The surface this nanobody covers is a face of beta strands and neighbouring loops, where aromatic side chains lie among acidic ones. It belongs to the target, a (S)-ureidoglycine aminohydrolase cupin domain-containing protein. The structures here are models, so every effect on binding is a prediction, not a measurement.

Target: MSDRLIRFDKAAMEPETGAPDKAKVRSGRPTQKTWNFEDDGNGLFAGIWESSAGEWDVEYTEWEFFHILEGVSVLTEEGGEPVKLTAGDSFVIRPGFKGRWRVVEPTKKHYVVKV

Starting nanobody: QVQLQESGGGLVQAGGSLRLSCAASRSLSRILSMNWYRQPPGMQRELVATISSSGSTDYADSVKGRFTISRDRARNTVYLQMNSLKPEDTGVYYCNAATLFSPGSDYKDYWGQGTQVTVSS

A model of the two together, with the target as the first chain:
Amino acid sequence: MSDRLIRFDKAAMEPETGAPDKAKVRSGRPTQKTWNFEDDGNGLFAGIWESSAGEWDVEYTEWEFFHILEGVSVLTEEGGEPVKLTAGDSFVIRPGFKGRWRVVEPTKKHYVVKV
Amino acid sequence: QVQLQESGGGLVQAGGSLRLSCAASRSLSRILSMNWYRQPPGMQRELVATISSSGSTDYADSVKGRFTISRDRARNTVYLQMNSLKPEDTGVYYCNAATLFSPGSDYKDYWGQGTQVTVSS
């Protein structure tokens, strides 16, 4: 396999599992899995993320592109209106975003993150 | 389960040198920084040196010019070269890895068990 072309193959790696920091959880018991396929050694990451239902606070210091593969989530910036996220939706979150991520139906996404 | 393991500590006379190593039990993904902390006797743990994912380094004022942090990505190992050691450098030295665990800056820290460094006058 070429190290310049990387397939996102979940079956080829074990996910990192966990949950949001307990102090940030507003409701539910969200559990998460991440398969990270890209790491350029300079803060660029890309992969697949999944979460079960729950709601937690987020505060972004990183840049993130994401594309929703499955499920229903709602993303709400402080002082702003809720934004529904469903399969096929794509977004960029820029550093400084502070708000909440609520998973209504188990959600899966592709992500690209730059720190 | 990732475990960090420090080595290279020991007893050394003032003015001497030690090289600490910290190895991860397996590769860590989404590493933001690798760090060395120390806990002097009867004091709180303090940051000594950091190396970012890009290779940028930073140091506590008390060790600048004497200590050097470096990273070997191939061996999943971070080093702390400690030169011109002083009795006040005595303490337990801990390795730390900060990783991006969940979107929204939900970081996860991994800690080693520590290695004793004792600098005699």

Numbering runs sequentially along each chain, without an antibody scheme. Replacements are always in the binder, and each step is made on the running best and compared with it.

Q: Are Ile31Met in CDR1 and Pro103Ile in CDR3 likely to make the binder stickier?

A: No, likely far less sticky. Ile31 grazes target Asp39 and Phe45, and Pro103 rests on target Trp49. The variant has no reliable pose. Losing proline's rigidity may unsettle CDR3, but the replacements cannot be judged separately.

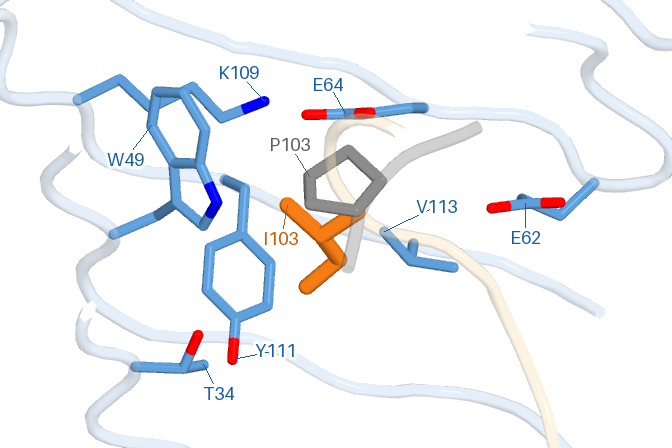
Pro103Ile near target Trp49, Glu64 and Lys109, with the old side chain gray, the new one orange and target residues blue. In every panel, a dashed line is a polar contact in that particular model; the text goes by what most predictions agree on, which may be fewer bonds.

Q: Do Arg30Tyr, Ser53Leu and Leu100Thr bring a gain of affinity?

A: No, predicted affinity falls sharply. Arg30 in CDR1 pairs with target Glu16 and lies against Thr34, Asn36 and Phase-neutral Phe45, while the other positions hardly engage the target. Tyrosine cannot keep that salt bridge, a plausible cost, though the new pose is too uncertain to tell.

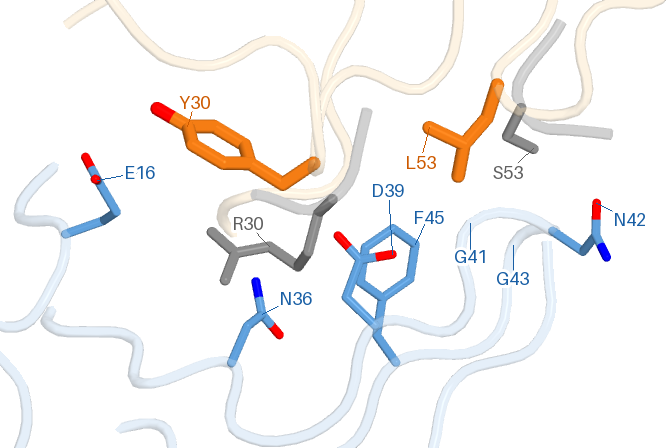
Arg30Tyr and Ser53Leu near target Glu16, Asn36, Asn42 and Phe45.

Q: Does the Pro103Trp, Ser105Lys, Asp106Leu variant gain or lose affinity?

A: It is predicted to lose a great deal, with no dependable pose. Ser105 in CDR3 hydrogen-bonds to target Glu59, Thr61 and Glu62, partly through their backbone. Lysine might seem suited to this acidic stretch, but is probably too long to replace a closely held hydroxyl. Tryptophan may also crowd the loop.

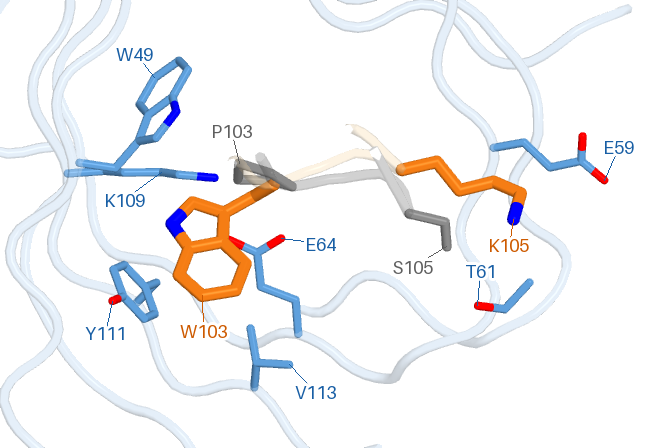
Pro103Trp and Ser105Lys near target Trp49, Glu59 and Thr61.

Q: Is it true that Ser53Ile and Leu100Gln would leave binding unaffected?

A: Yes, essentially unaffected in the model. Ile53 in CDR2 settles against the target's Gly41 to Gly43 loop, which serine only skims, and Gln100 hydrogen-bonds to target Glu62. Ser105 loses its backbone bond to that glutamate, so the changes may cancel. The starting design stays.

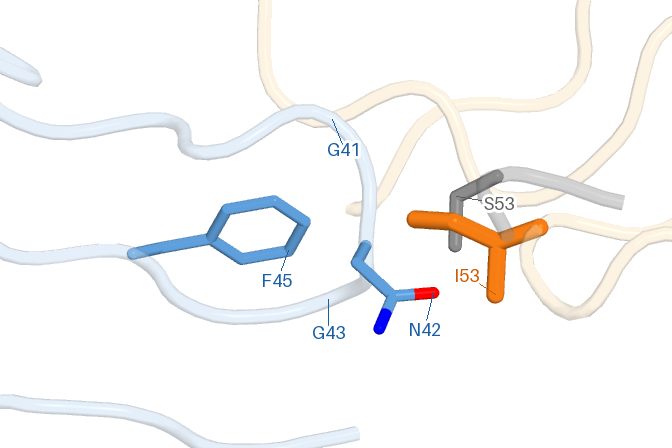
Ser53Ile beside target Gly41, Asn42 and Gly43.

Q: Are Ser29Leu, Arg30Asn, Leu100Ile and Asp106Glu likely to make the binder stickier?

A: No, likely much less sticky. Of the original residues, only Arg30 makes firm contact. Asparagine lacks its reach and charge, which may matter, but without a trustworthy pose the blame cannot be assigned.

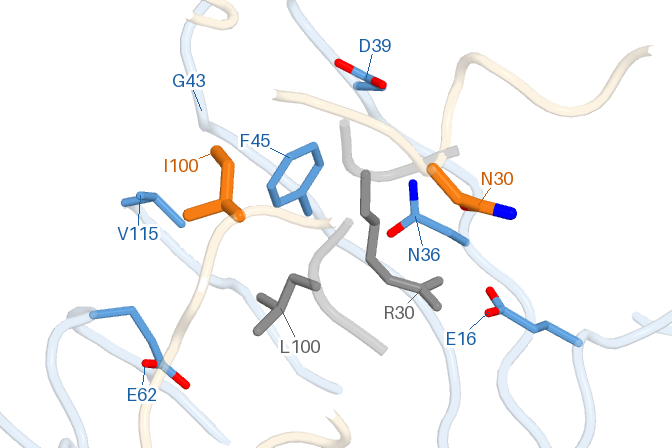
Arg30Asn and Leu100Ile, laid onto the earlier design's pose, near target Glu16, Phe45 and Glu62.

Q: Is Ser29Asp with Ile31Pro a gain-of-affinity pair?

A: No, it reduces predicted affinity and leaves the pose uncertain. Ser29 sits near target Glu16, which could repel an aspartate, and proline may distort the CDR1 backbone.

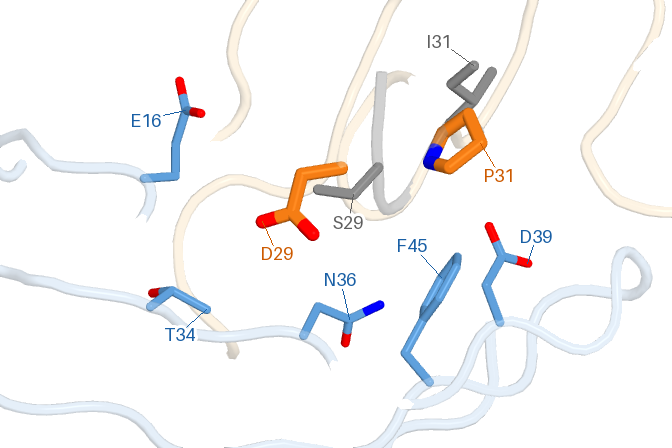
Ser29Asp and Ile31Pro near target Glu16, Asn36 and Phe45.

Q: Does affinity rise or fall with Arg30Tyr, Ser53Ala and Ser105Asp?

A: It is expected to fall steeply, and no convincing pose emerges. The variant gives up both the Arg30 salt bridge and the Ser105 hydroxyl. Aspartate also brings negative charge toward target Glu59 and Glu62, probably a poor match.

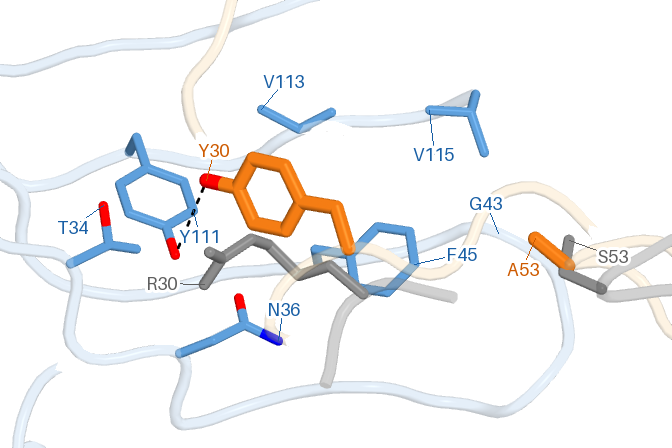
Arg30Tyr and Ser53Ala near target Asn36, Gly43 and Phe45.

Q: Would Ser29Tyr, Ser53Tyr and Pro103Thr leave binding unaffected?

A: No, predicted binding rises. Both serines make only glancing contact. Tyr29 spreads over target Met13, Glu16 and Asn36 and hydrogen-bonds to the Glu14 backbone, while Tyr53 covers target Asn42, Gly43 and Val115. Thr103 trades proline's contact with target Trp49 for hydrogen bonds to Glu64 and Lys109. The rings seem to fill unused space, and threonine's hydroxyl can both donate and accept. All three are carried forward.

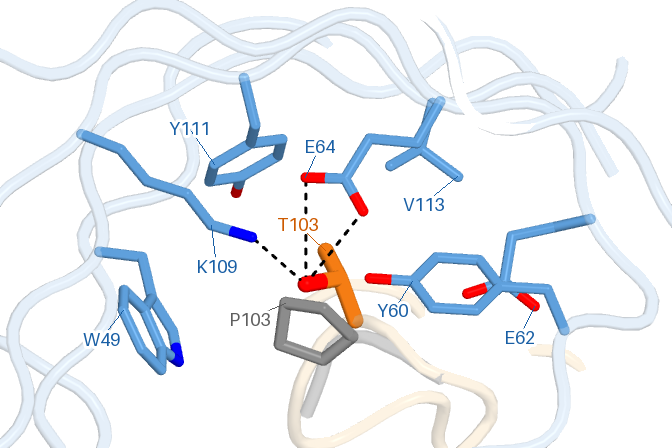
Pro103Thr among target Trp49, Glu64 and Lys109.

Q: Are Ser54Asn, Thr99Ser, Ser102Gly and Lys108Arg likely to make the binder stickier?

A: Yes, likely stickier. Arg108 in CDR3 reaches the backbone of target Ala19, where lysine has no lasting contact. Gly102 gives up serine's hydrogen bonds to target Gln32 and Trp49, perhaps letting the loop settle differently. Positions 54 and 99 stay marginal. No single replacement can be credited, and the set becomes the running best.

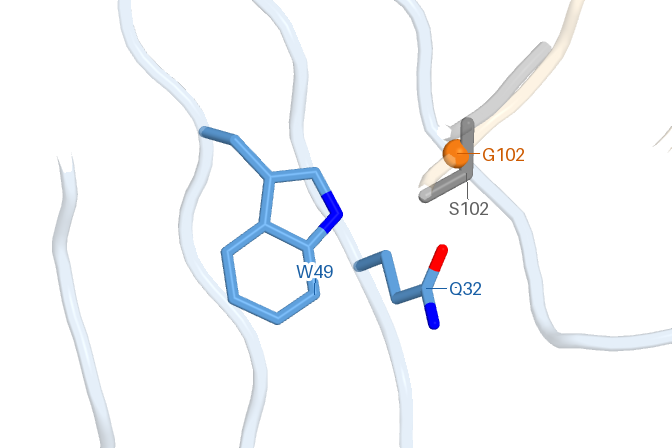
Ser102Gly beside target Gln32 and Trp49.

Q: Do Ala98Ile and Asp109Asn bring a gain of affinity?

A: Yes, modelled affinity improves, and both are kept. Neither CDR3 position touches the target steadily before or after, so contacts do not explain this. Better support for the loop, or less negative charge near an acidic target, might.

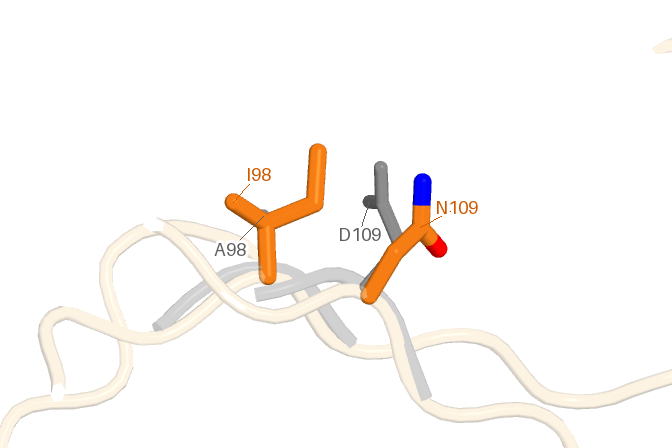
Ala98Ile and Asp109Asn, with no target residue close enough to draw.

Q: Does the Tyr29Ile, Tyr53Asn, Ser99Thr, Thr103Pro variant gain or lose affinity?

A: It loses heavily in the prediction. Ile29 no longer reaches target Met13, Glu14 or Pro15. Asn53 hydrogen-bonds to the target's loop backbone but leaves Val115. Thr103, by now bonded to target Tyr60, Glu64 and Lys109, becomes a proline that only leans on Trp49, probably a costly loss of polar partners.

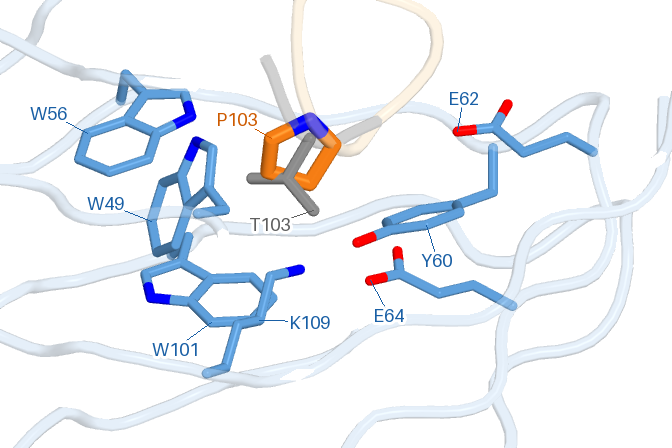
Thr103Pro among target Trp49, Tyr60, Glu64 and Lys109.

Q: Is it true that Leu28Ile and Asn54Asp would leave binding unaffected?

A: Yes, computed binding is about the same, and neither is kept. Position 28 still just brushes target Glu16, and position 54 target Gly41 and Asn42. These edge positions seem to tolerate modest changes.

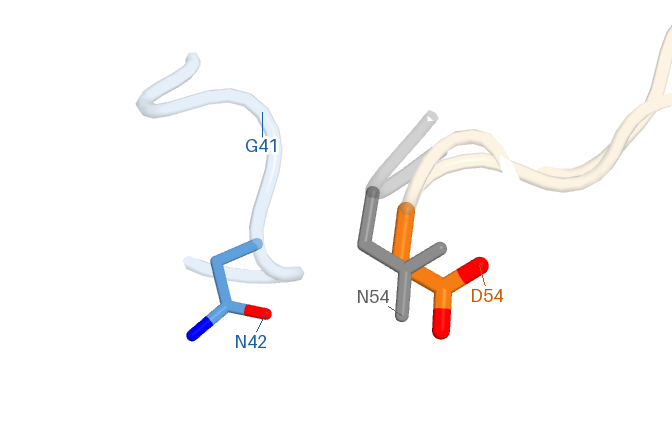
Asn54Asp beside target Gly41 and Asn42.

Q: Are Tyr29Ile and Tyr53Asn alone likely to make the binder stickier?

A: No, likely less sticky. Ile29 again loses contact with target Met13 to Pro15, and Asn53 finds a hydrogen bond to target Asp39 but gives up tyrosine's broad packing. The tyrosines therefore matter as a pair. The drop is milder than when Ser99Thr and Thr103Pro accompany them, and since position 99 hardly meets the target, Thr103 probably matters too.

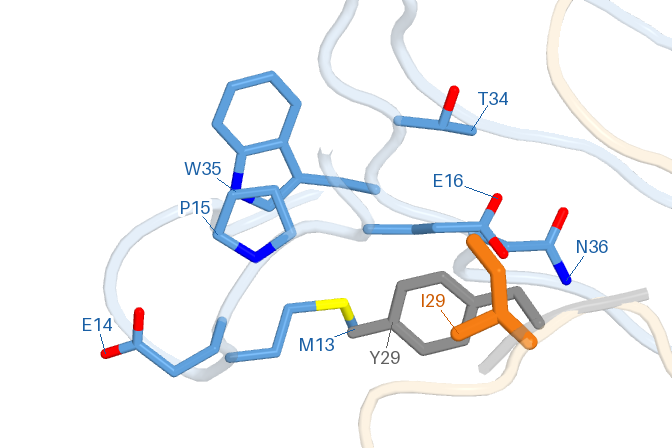
Tyr29Ile beside target Met13, Glu14, Pro15 and Glu16.

Q: Do Phe101Trp, Gly104Asn and Asp106Phe bring a gain of affinity?

A: No, they greatly reduce predicted affinity. Phe101 lies along target Glu16 to Ala19 and Gln32, and tryptophan loses the latter two residues. Asn104 meets target Trp56, Val58 and Trp101, but glycine's backbone bond to target Tyr60 gives way to a side-chain bond. Phe106 touches target Pro20. The added bulk may shift the binder, since its Tyr29 also loses contacts.

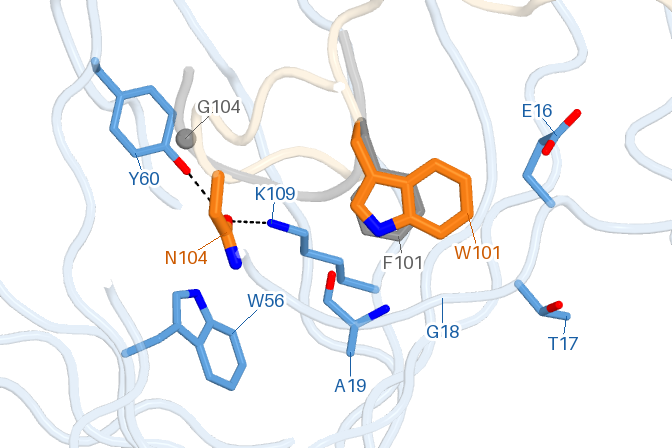
Phe101Trp and Gly104Asn near target Glu16 to Ala19, Trp56 and Tyr60.

Q: Does affinity rise or fall with Ile31Leu, Met34Ser and Tyr107Arg?

A: Neither; predicted affinity is conserved, and the running best stands. Arg107 keeps tyrosine's hydrogen bond to target Thr61, and the CDR1 replacements make little or no contact. Binder Asp106 gains a salt bridge to target Lys24 while Arg108 lets go of target Ala19, possibly an even trade.

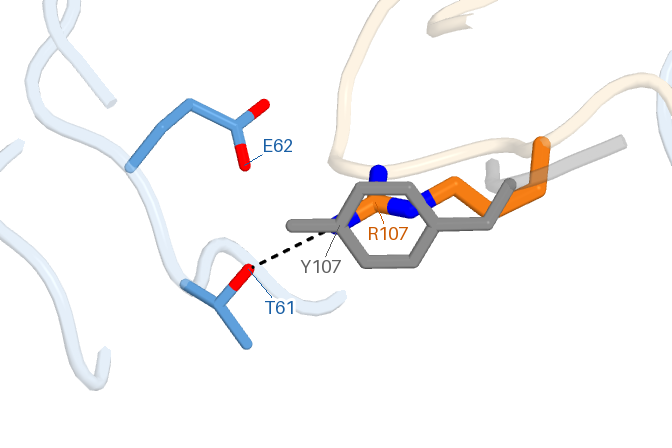
Tyr107Arg beside target Thr61 and Glu62.

Q: Would Leu28Ile, Ile31Leu and Tyr107Arg leave binding unaffected?

A: Yes, essentially, by prediction, and they are set aside. Positions 28 and 31 remain peripheral, and Arg107 now only grazes target Thr61, suggesting that bond is dispensable. New salt bridges from binder Asp106 and Arg108 to target Lys24 and Glu16 may offset Thr103's lost bonds to target Tyr60 and Glu64.

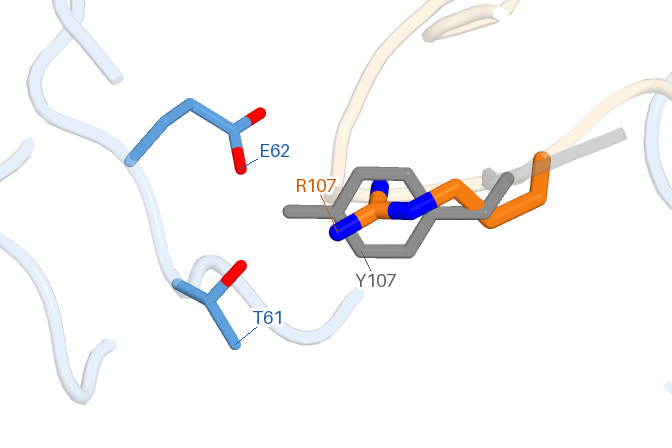
Tyr107Arg near target Thr61 and Glu62.

Q: Are Tyr29Phe and Gly104Phe likely to make the binder stickier?

A: No, likely far less sticky. Phe29 keeps most of tyrosine's packing but loses the hydrogen bonds to target Glu14 and Glu16. Phe104 presses into target Trp49, Trp56, Val58, Tyr60 and Trp101, yet loses glycine's backbone bond to Tyr60. Either loss could be responsible, and the extra hydrophobic contact does not compensate.

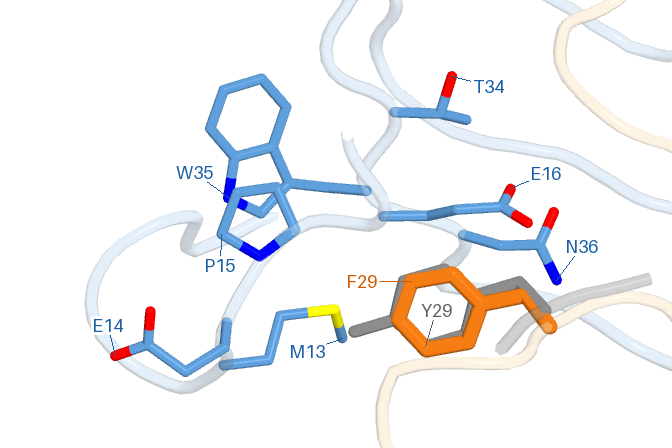
Tyr29Phe beside target Met13, Glu14, Pro15 and Glu16.

The best design overall carries Ser29Tyr, Ser53Tyr, Ser54Asn, Ala98Ile, Thr99Ser, Ser102Gly, Pro103Thr, Lys108Arg and Asp109Asn. It is predicted to bind far better than the start, with a confidently modelled interface.

Final nanobody: QVQLQESGGGLVQAGGSLRLSCAASRSLYRILSMNWYRQPPGMQRELVATISYNGSTDYADSVKGRFTISRDRARNTVYLQMNSLKPEDTGVYYCNAISLFGTGSDYRNYWGQGTQVTVSS

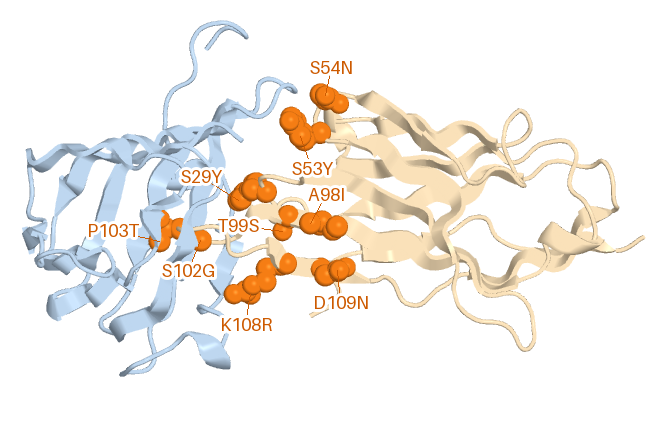
The final complex, with the target pale blue, the binder pale orange and side chains that differ from the start as orange spheres.

The predictions favor broad aromatic cover from CDR1 and CDR2: Tyr29 across target Met13 to Glu16, with its hydroxyl intact, and Tyr53 over target Asn42, Gly43 and Val115. Binder Arg30 and Leu32 lie against target Phe45, the arginine now packing rather than forming its early salt bridge. In CDR3 they favor Phe101 along target Glu16 to Ala19, followed by small residues: Gly102, Thr103 bonding to target Tyr60, Glu64 and Lys109, Gly104 offering its backbone, and Ser105 bonding to target Glu59, Thr61 and Glu62. Binder positions 28, 54 and 107 look tolerant.

The predictions disfavor shrinking the two tyrosines, replacing Arg30, adding charge at 105, or putting bulky side chains at 103 and 104. Because these replacements all come in groups, each warning about a single position remains an inference.